# Side chains at an antibody interface with a YdhG-like protein

The target, a YdhG-like domain-containing protein from Ornithinimicrobiaceae: MAQGEAVTAYLDSLPPTARERVELIRARVHATAPGLGEKISYGILTFTLDGRTVCYTAGYARHVAVYPLPDVSGDPDLAERMAPYVSGRGTLKFPHGAALPLDLVGDVAAAHLARLRGAGTA

The starting antibody Fv: VH: QVQLVQSGAEVKKPGASVKVSCKASGYTDTDIPIHWVRQAPGQGLEWMGYIFQLFERIKYNEKFKGKATMTSDTSASTAYMELSSLRSDDTAVYYCARPTYGKVYLAYWGQGTTVTVSS VL: DIVMTQSPSTLSASVGDRVTITCKASQSIEKELAWYQQKPGKAPKLLISDATRLQSGVPSRFSGSGSGTEFTLTISSLQPDDFATYFCQQYYDDYWTFGQGTKLEIK

Predicted starting complex, target first:
Amino acid sequence: MAQGEAVTAYLDSLPPTARERVELIRARVHATAPGLGEKISYGILTFTLDGRTVCYTAGYARHVAVYPLPDVSGDPDLAERMAPYVSGRGTLKFPHGAALPLDLVGDVAAAHLARLRGAGTA
Amino acid sequence: QVQLVQSGAEVKKPGASVKVSCKASGYTDTDIPIHWVRQAPGQGLEWMGYIFQLFERIKYNEKFKGKATMTSDTSASTAYMELSSLRSDDTAVYYCARPTYGKVYLAYWGQGTTVTVSS
Amino acid sequence: DIVMTQSPSTLSASVGDRVTITCKASQSIEKELAWYQQKPGKAPKLLISDATRLQSGVPSRFSGSGSGTEFTLTISSLQPDDFATYFCQQYYDDYWTFGQGTKLEIK
Repeated sequence: MAQGEAVTAYLDSLPPTARERVELIRARVHATAPGLGEKISYGILTFTLDGRTVCYTAGYARHVAVYPLPDVSGDPDLAERMAPYVSGRGTLKFPHGAALPLDLVGDVAAAHLARLRGAGTA
Repeated sequence: QVQLVQSGAEVKKPGASVKVSCKASGYTDTDIPIHWVRQAPGQGLEWMGYIFQLFERIKYNEKFKGKATMTSDTSASTAYMELSSLRSDDTAVYYCARPTYGKVYLAYWGQGTTVTVSS
Repeated sequence: DIVMTQSPSTLSASVGDRVTITCKASQSIEKELAWYQQKPGKAPKLLISDATRLQSGVPSRFSGSGSGTEFTLTISSLQPDDFATYFCQQYYDDYWTFGQGTKLEIK
């Protein structure tokens, strides 16, 4: 199955609300930087840059999620904004009953991208 | 650098169970999946599944559903695989393996644990 | 399910020989293929990822090629350390499927 077919099959498997919200996250992550790719890894939608994982998103019956938490050691404002959504050790959890904070999602993706680029340039 | 150290060899009778451990040094969080791979004597490598604690996700190769149970203890940086209702054809070397962060191919391997099932 | 088929099953060769091992996928896996080397009693060692990407520390006499359904591992000048079993592995469909292996023996 081609990667685009695998992504479509994943999205088709989701409940309608979850699919809609994952699609919003998908669009916002792609808006963060040009040249991002997609695949299915470990059963969920995976965003990539040059063969390297940027982050993941998944849809569920009652929420959507973004994984993993970015490194926020130098960004206390982002850490504070994320705090209401942190679930467990590495999940941002967004219940369907609440507004989806797409600006936060974008900033999380940007933080992951900065880590990948910093590792390459540092 | 990552090292995966597995528990020692086991000799079991049919019907018993065995729990193999895989301890990661340098593994300090749950964002790296652990895979299990089987190799029967004189045979090739066979992927059994993975546990990815970050996603709270365990995926089994269908062949091993009901035979293998994978768990982890993140405070101990240790993954486990338990084999139940052992039969002689479960005799094999069992490896744990993991990718480099952000990759899917298996870069780091444990030394293997030999499980022998004999009457 | 994606099936990975290696050939030959066993290959006899001498030091200095150029050897080629092939791996065929039952459907396109693009370039999502790795090659591993395994010596008796030891864990597999990753040689090549993404069909062609040589891993750090692997000698340059090893190379990989191919995409889609047909892939090749080549050792340009066989050394004594290269006698081992070689496995391909696909990771295209969120499964990790190995080929049957190719045993490379000293002639």

The site centers on Y42, a tyrosine in a target loop. Around it gather P33, H35, Y50, F52 and F55 of the heavy variable domain (VH) and D94 and W96 of the light variable domain (VL). Nearby target strands offer I44 and Y67 for nonpolar contact and K39 for a salt bridge.

Antibody residues carry a VH or VL label, and numbering runs sequentially along each chain. Every structure here, like every gain, loss or neutral result, is computed rather than measured. Each variant adds a mutation to the template, the best design up to that point.

## CDR-H3 and the pocket around target Y42

What happens when VH K103Y puts an aromatic ring in CDR-H3? The variant outperforms the start in silico and becomes the template. The lysine only grazes target Y42, whereas the tyrosine lies against target R52. Trading a positive charge for a flat ring plausibly suits a neighboring arginine. A main-chain hydrogen bond also forms between VH G102 and target T53, and VH T74 meets target R89.

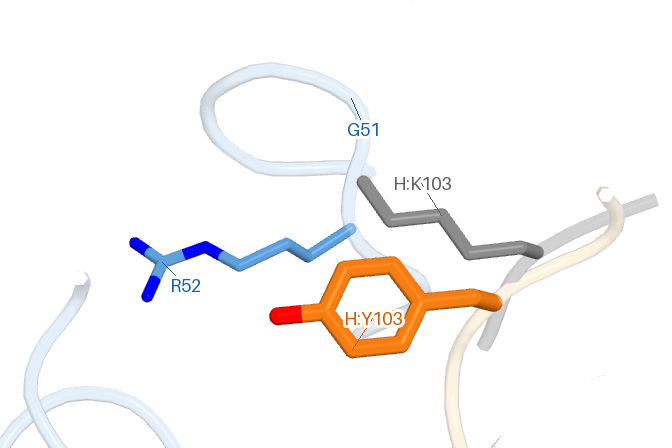
VH K103Y, with the old side chain in gray, the new one in orange and target G51 and R52 in blue. The close-ups each come from a single predicted structure, whose polar contacts are dashed; only those that persist from model to model count as bonds in the text.

How does another tyrosine in the same loop, VH P99Y, fare? It is computed to be strongly unfavorable, so proline stays. The new ring makes fuller contact with target Y42 than proline does, but VL R53 ends up near target R52, bringing like charges together. Proline restricts the backbone, and its influence on loop shape may be worth more than the added contact.

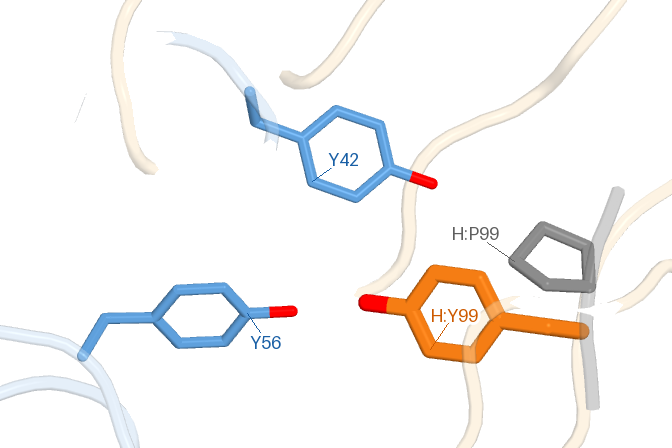
VH P99Y beside target Y42 and Y56.

Can a small acid stand in for a CDR-H2 ring, as in VH Y50D? This variant underperforms in silico and is set aside. Aspartate still touches target Y42, but VL W96 loses that residue and VH R57 loses its contact with target G43. The large ring may support its neighbors, and a partly buried carboxylate would also pay a price for shedding water.

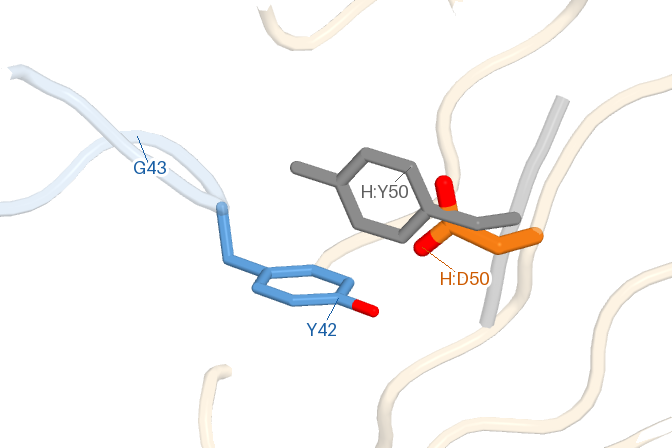
VH Y50D with target Y42 and G43.

What does a polar amide do in CDR-H1, through VH P33N? The mutation is computed to be unfavorable and is not kept. Asparagine retains proline's contact with target Y42 and adds a hydrogen bond to it, while VH R57 stops resting against that tyrosine. A new hydrogen bond largely replaces one to water, so it may not repay the loss of a rigid, nonpolar pocket wall.

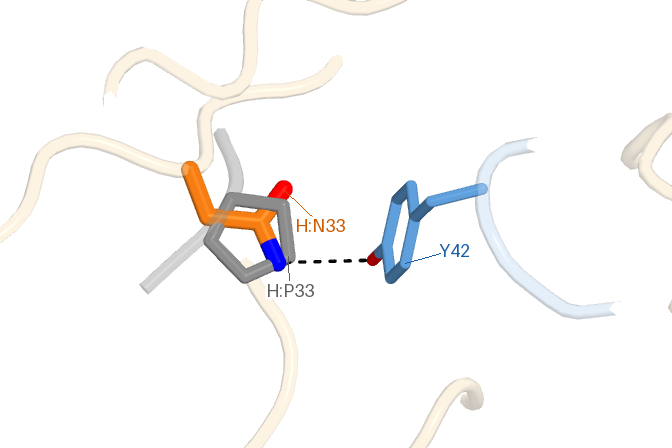
VH P33N next to target Y42.

## The rim at target G43 and the N-terminus

How does the interface respond to a charge reversal in CDR-H2, VH R57E? The variant underperforms the template in silico, and arginine remains. Arginine lies along target Y42 and G43 and hydrogen-bonds to the Y42 backbone, whereas glutamate hardly reaches either residue. Being shorter and unable to donate a side-chain hydrogen bond, it is probably a poor partner for this stretch of main chain.

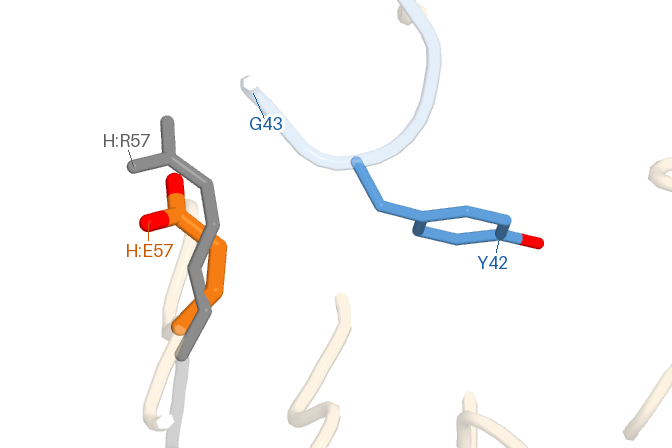
VH R57E near target Y42 and G43.

And what of a glutamate in CDR-L3, VL Y92E? It is computed to be unfavorable, leaving the template as it is. The tyrosine covers target A2 and Q3 and is hydrogen-bonded to Q3. Glutamate makes only glancing contact with target M1, Q3 and I40, which suggests that a broad ring gives the target's N-terminus a better surface to settle on.

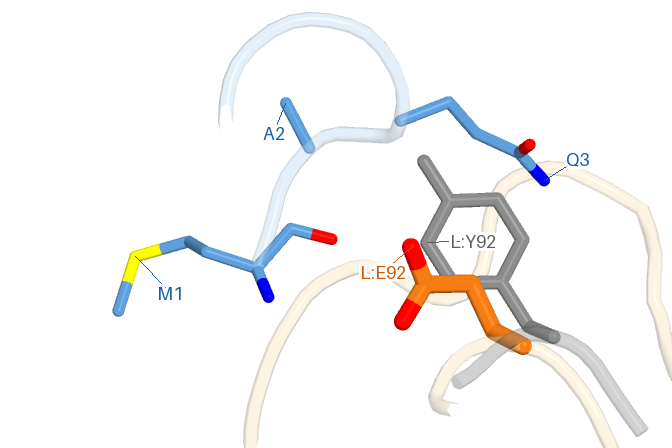
VL Y92E with target M1, A2 and Q3.

## CDR-H2 and CDR-H1 near target Y67 and P68

What follows when VH F55I exchanges a ring for a branched aliphatic chain? The mutation is computed to be favorable and joins the template. Isoleucine keeps phenylalanine's contacts with target Y42, I44 and Y67 but gives up target Y56, which VH F52 now reaches. The smaller residue may let CDR-H2 fit more comfortably. The contact between VH T74 and target R89 disappears, as it does in several rejected variants, so its loss says little about the outcome.

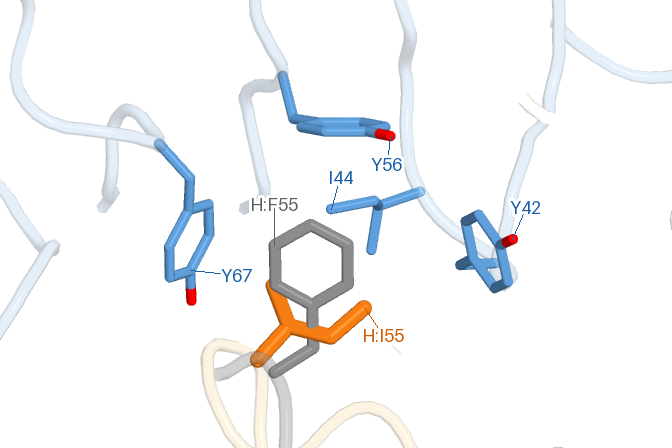
VH F55I among target Y42, I44, Y56 and Y67.

Does it matter if VH D31L replaces a CDR-H1 charge with a hydrocarbon? The variant outperforms in silico and is carried forward. Aspartate forms a salt bridge with target R89, while leucine merely brushes target P68, so the contacts alone do not explain the gain. One possibility is that the bridge, competing with water, contributes little to begin with.

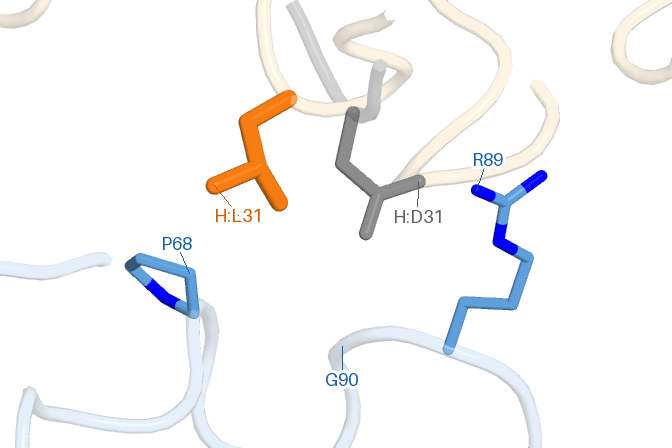
VH D31L with target P68, R89 and G90.

How much does the position of a branch count, as in VH I55L? The computed effect is about neutral, and the template keeps isoleucine. Leucine touches target Y42, I44 and Y67 as before and takes over target Y56 from VH F52, while VH L31 settles against target P68. Both isomers seem to suit this patch, although they divide the contacts differently.

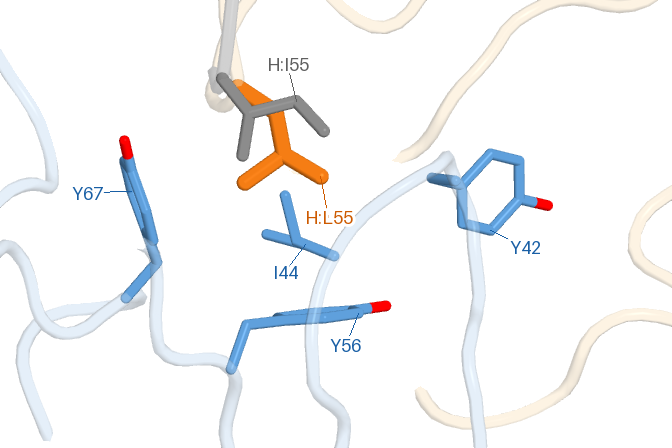
VH I55L amid target Y42, I44, Y56 and Y67.

What is the effect of shrinking an early CDR-H1 residue with VH Y27V? Variant and template perform about equally in silico, so tyrosine stays. The ring only skims A122, the target's last residue, and valine has no lasting contact with the target. There appears to be little at stake for the interface here.

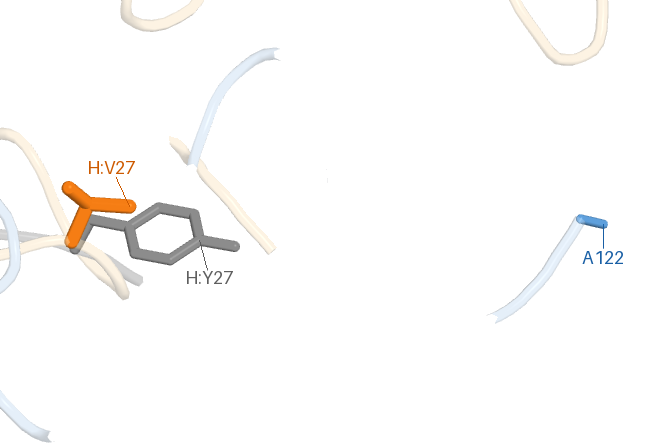
VH Y27V and target A122.

Two positions along, what comes of VH D29F? This mutation is computed to be favorable, and the template takes it up. Neither aspartate nor phenylalanine holds a steady contact with the target, but VH V104 in CDR-H3 now rests against target Y42. The benefit is presumably indirect, perhaps through the way the heavy-chain loops sit together.

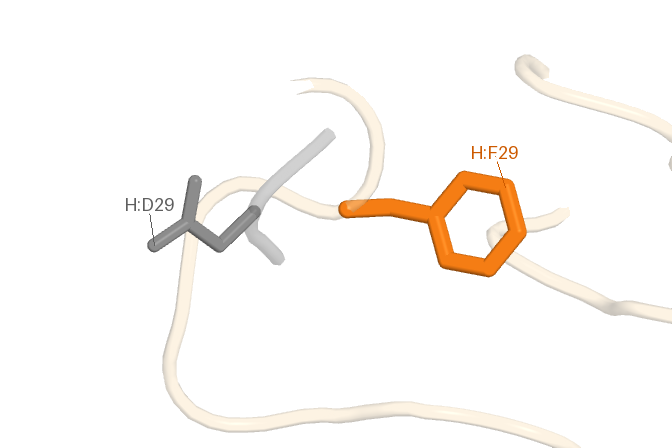
VH D29F, with no target residue close enough to be drawn.

## The tip of CDR-H3

Can an amide take the place of a ring in VH Y101Q? The result is essentially level in silico, and the template is unchanged. Tyrosine leans on target R115 and shares a main-chain hydrogen bond with target A122, whereas glutamine keeps no persistent target contact. These interactions near the target's C-terminus may add little, as can happen when a chain end is mobile.

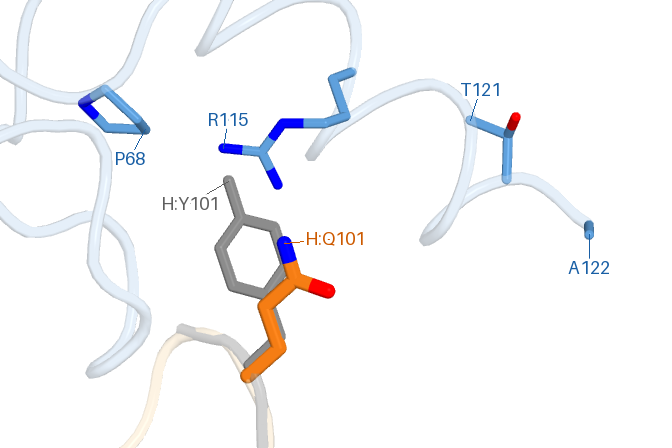
VH Y101Q with target P68, R115, T121 and A122.

How does a similar exchange go at VH Y103N? It underperforms in silico, so tyrosine is retained. In this template the tyrosine both lies against target R52 and hydrogen-bonds to it, while asparagine makes only faint contact with target Y42, R52 and T53. Since tyrosine fares better than both lysine and asparagine, its advantage probably involves the ring's reach and surface as well as any relief from positive charge.

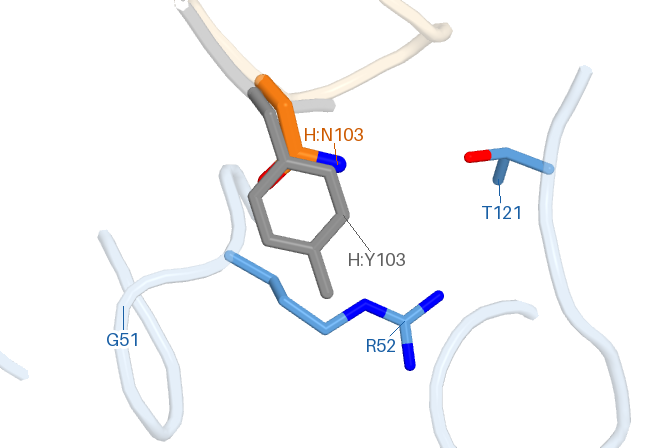
VH Y103N near target G51, R52 and T121.

What does one extra carbon do in VH V104I? It is computed to make little difference, and valine stays. Either side chain sits against target Y42, though with isoleucine the VH G102 backbone loses a hydrogen bond to target T53. The pocket edge seems to tolerate the added bulk without profiting from it.

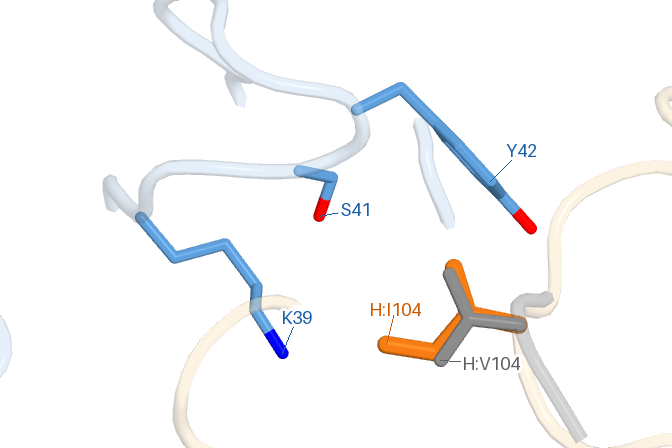
VH V104I beside target K39, S41 and Y42.

## The CDR-H2 face

How does a small, uncharged hydroxyl side chain serve in VH Y50T? The variant underperforms by a wide margin in silico and is dropped. Threonine still contacts target Y42, but VH H35 loses both its hydrogen bond and its packing there, and VH R57 loses its hydrogen bond to that residue's backbone. Aspartate also disturbs neighboring contacts from this position, so the common problem is likely the missing ring.

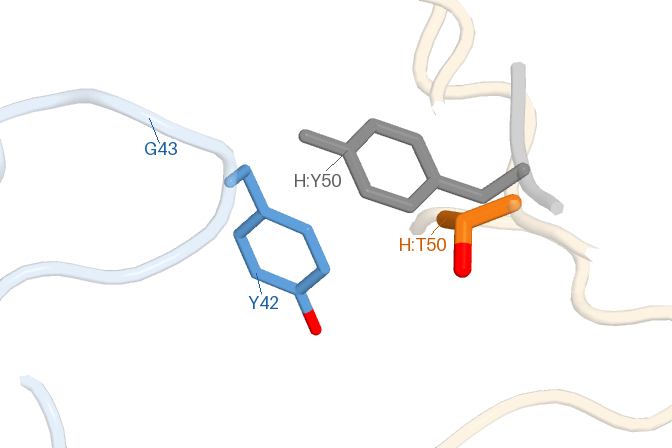
VH Y50T alongside target Y42 and G43.

What if VH L54K brings a positive charge into this loop? The mutation is computed to be highly unfavorable, and leucine is kept. Leucine nestles against target Y67, P68 and G90, while lysine retains only Y67 and G90. VH F52 also parts from target Y56, and VH I55 from target Y42. New contacts from CDR-H1 and CDR-H3 do not make up the difference, suggesting that a charge on this largely nonpolar patch unsettles the loop.

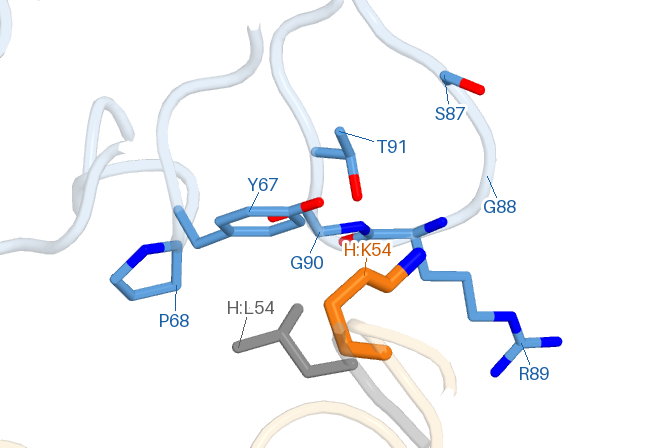
VH L54K with target Y67, P68 and the stretch from S87 to T91.

## The interface as a whole

The best design carries VH D29F, D31L, F55I and K103Y. It far outperforms the start in silico, and its interface is predicted with confidence.

Its sequence: VH: QVQLVQSGAEVKKPGASVKVSCKASGYTFTLIPIHWVRQAPGQGLEWMGYIFQLIERIKYNEKFKGKATMTSDTSASTAYMELSSLRSDDTAVYYCARPTYGYVYLAYWGQGTTVTVSS VL: DIVMTQSPSTLSASVGDRVTITCKASQSIEKELAWYQQKPGKAPKLLISDATRLQSGVPSRFSGSGSGTEFTLTISSLQPDDFATYFCQQYYDDYWTFGQGTKLEIK

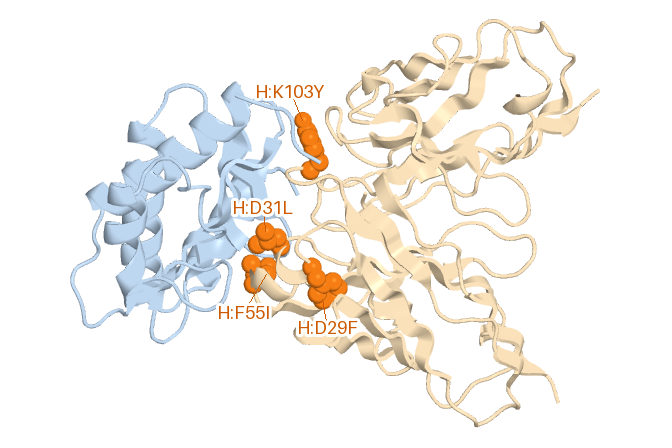
The final complex, with the target in pale blue, the antibody in pale orange and the side chains that differ from the start as orange spheres.

The predictions favor a binder that encloses target Y42. That means proline at VH 33 and VH 99, tyrosine at VH 50 and a long hydrogen-bond donor, arginine, at VH 57. VH H35, VH F52, VL D94 and VL W96 also line the modelled pocket, and VL E32 pairs with target K39, although no variant tests these residues.

Beside the pocket, the predictions favor leucine at VH 54 and isoleucine or leucine at VH 55 against target Y67. Tyrosine is preferred at VH 103, facing target R52, and at VL 92, facing target Q3. In CDR-H1, VH F29 and VH L31 do better than aspartates despite little direct contact. VH 27, 101 and 104 tolerate the replacements tried.

The changes to avoid, on these computed results, are shrinking VH Y50 or VH Y103, putting lysine at VH 54 or glutamate at VH 57 or VL 92, and giving up either proline for an extra contact. Around target Y42, a side chain is best judged by what happens to its neighbors' contacts as well as its own.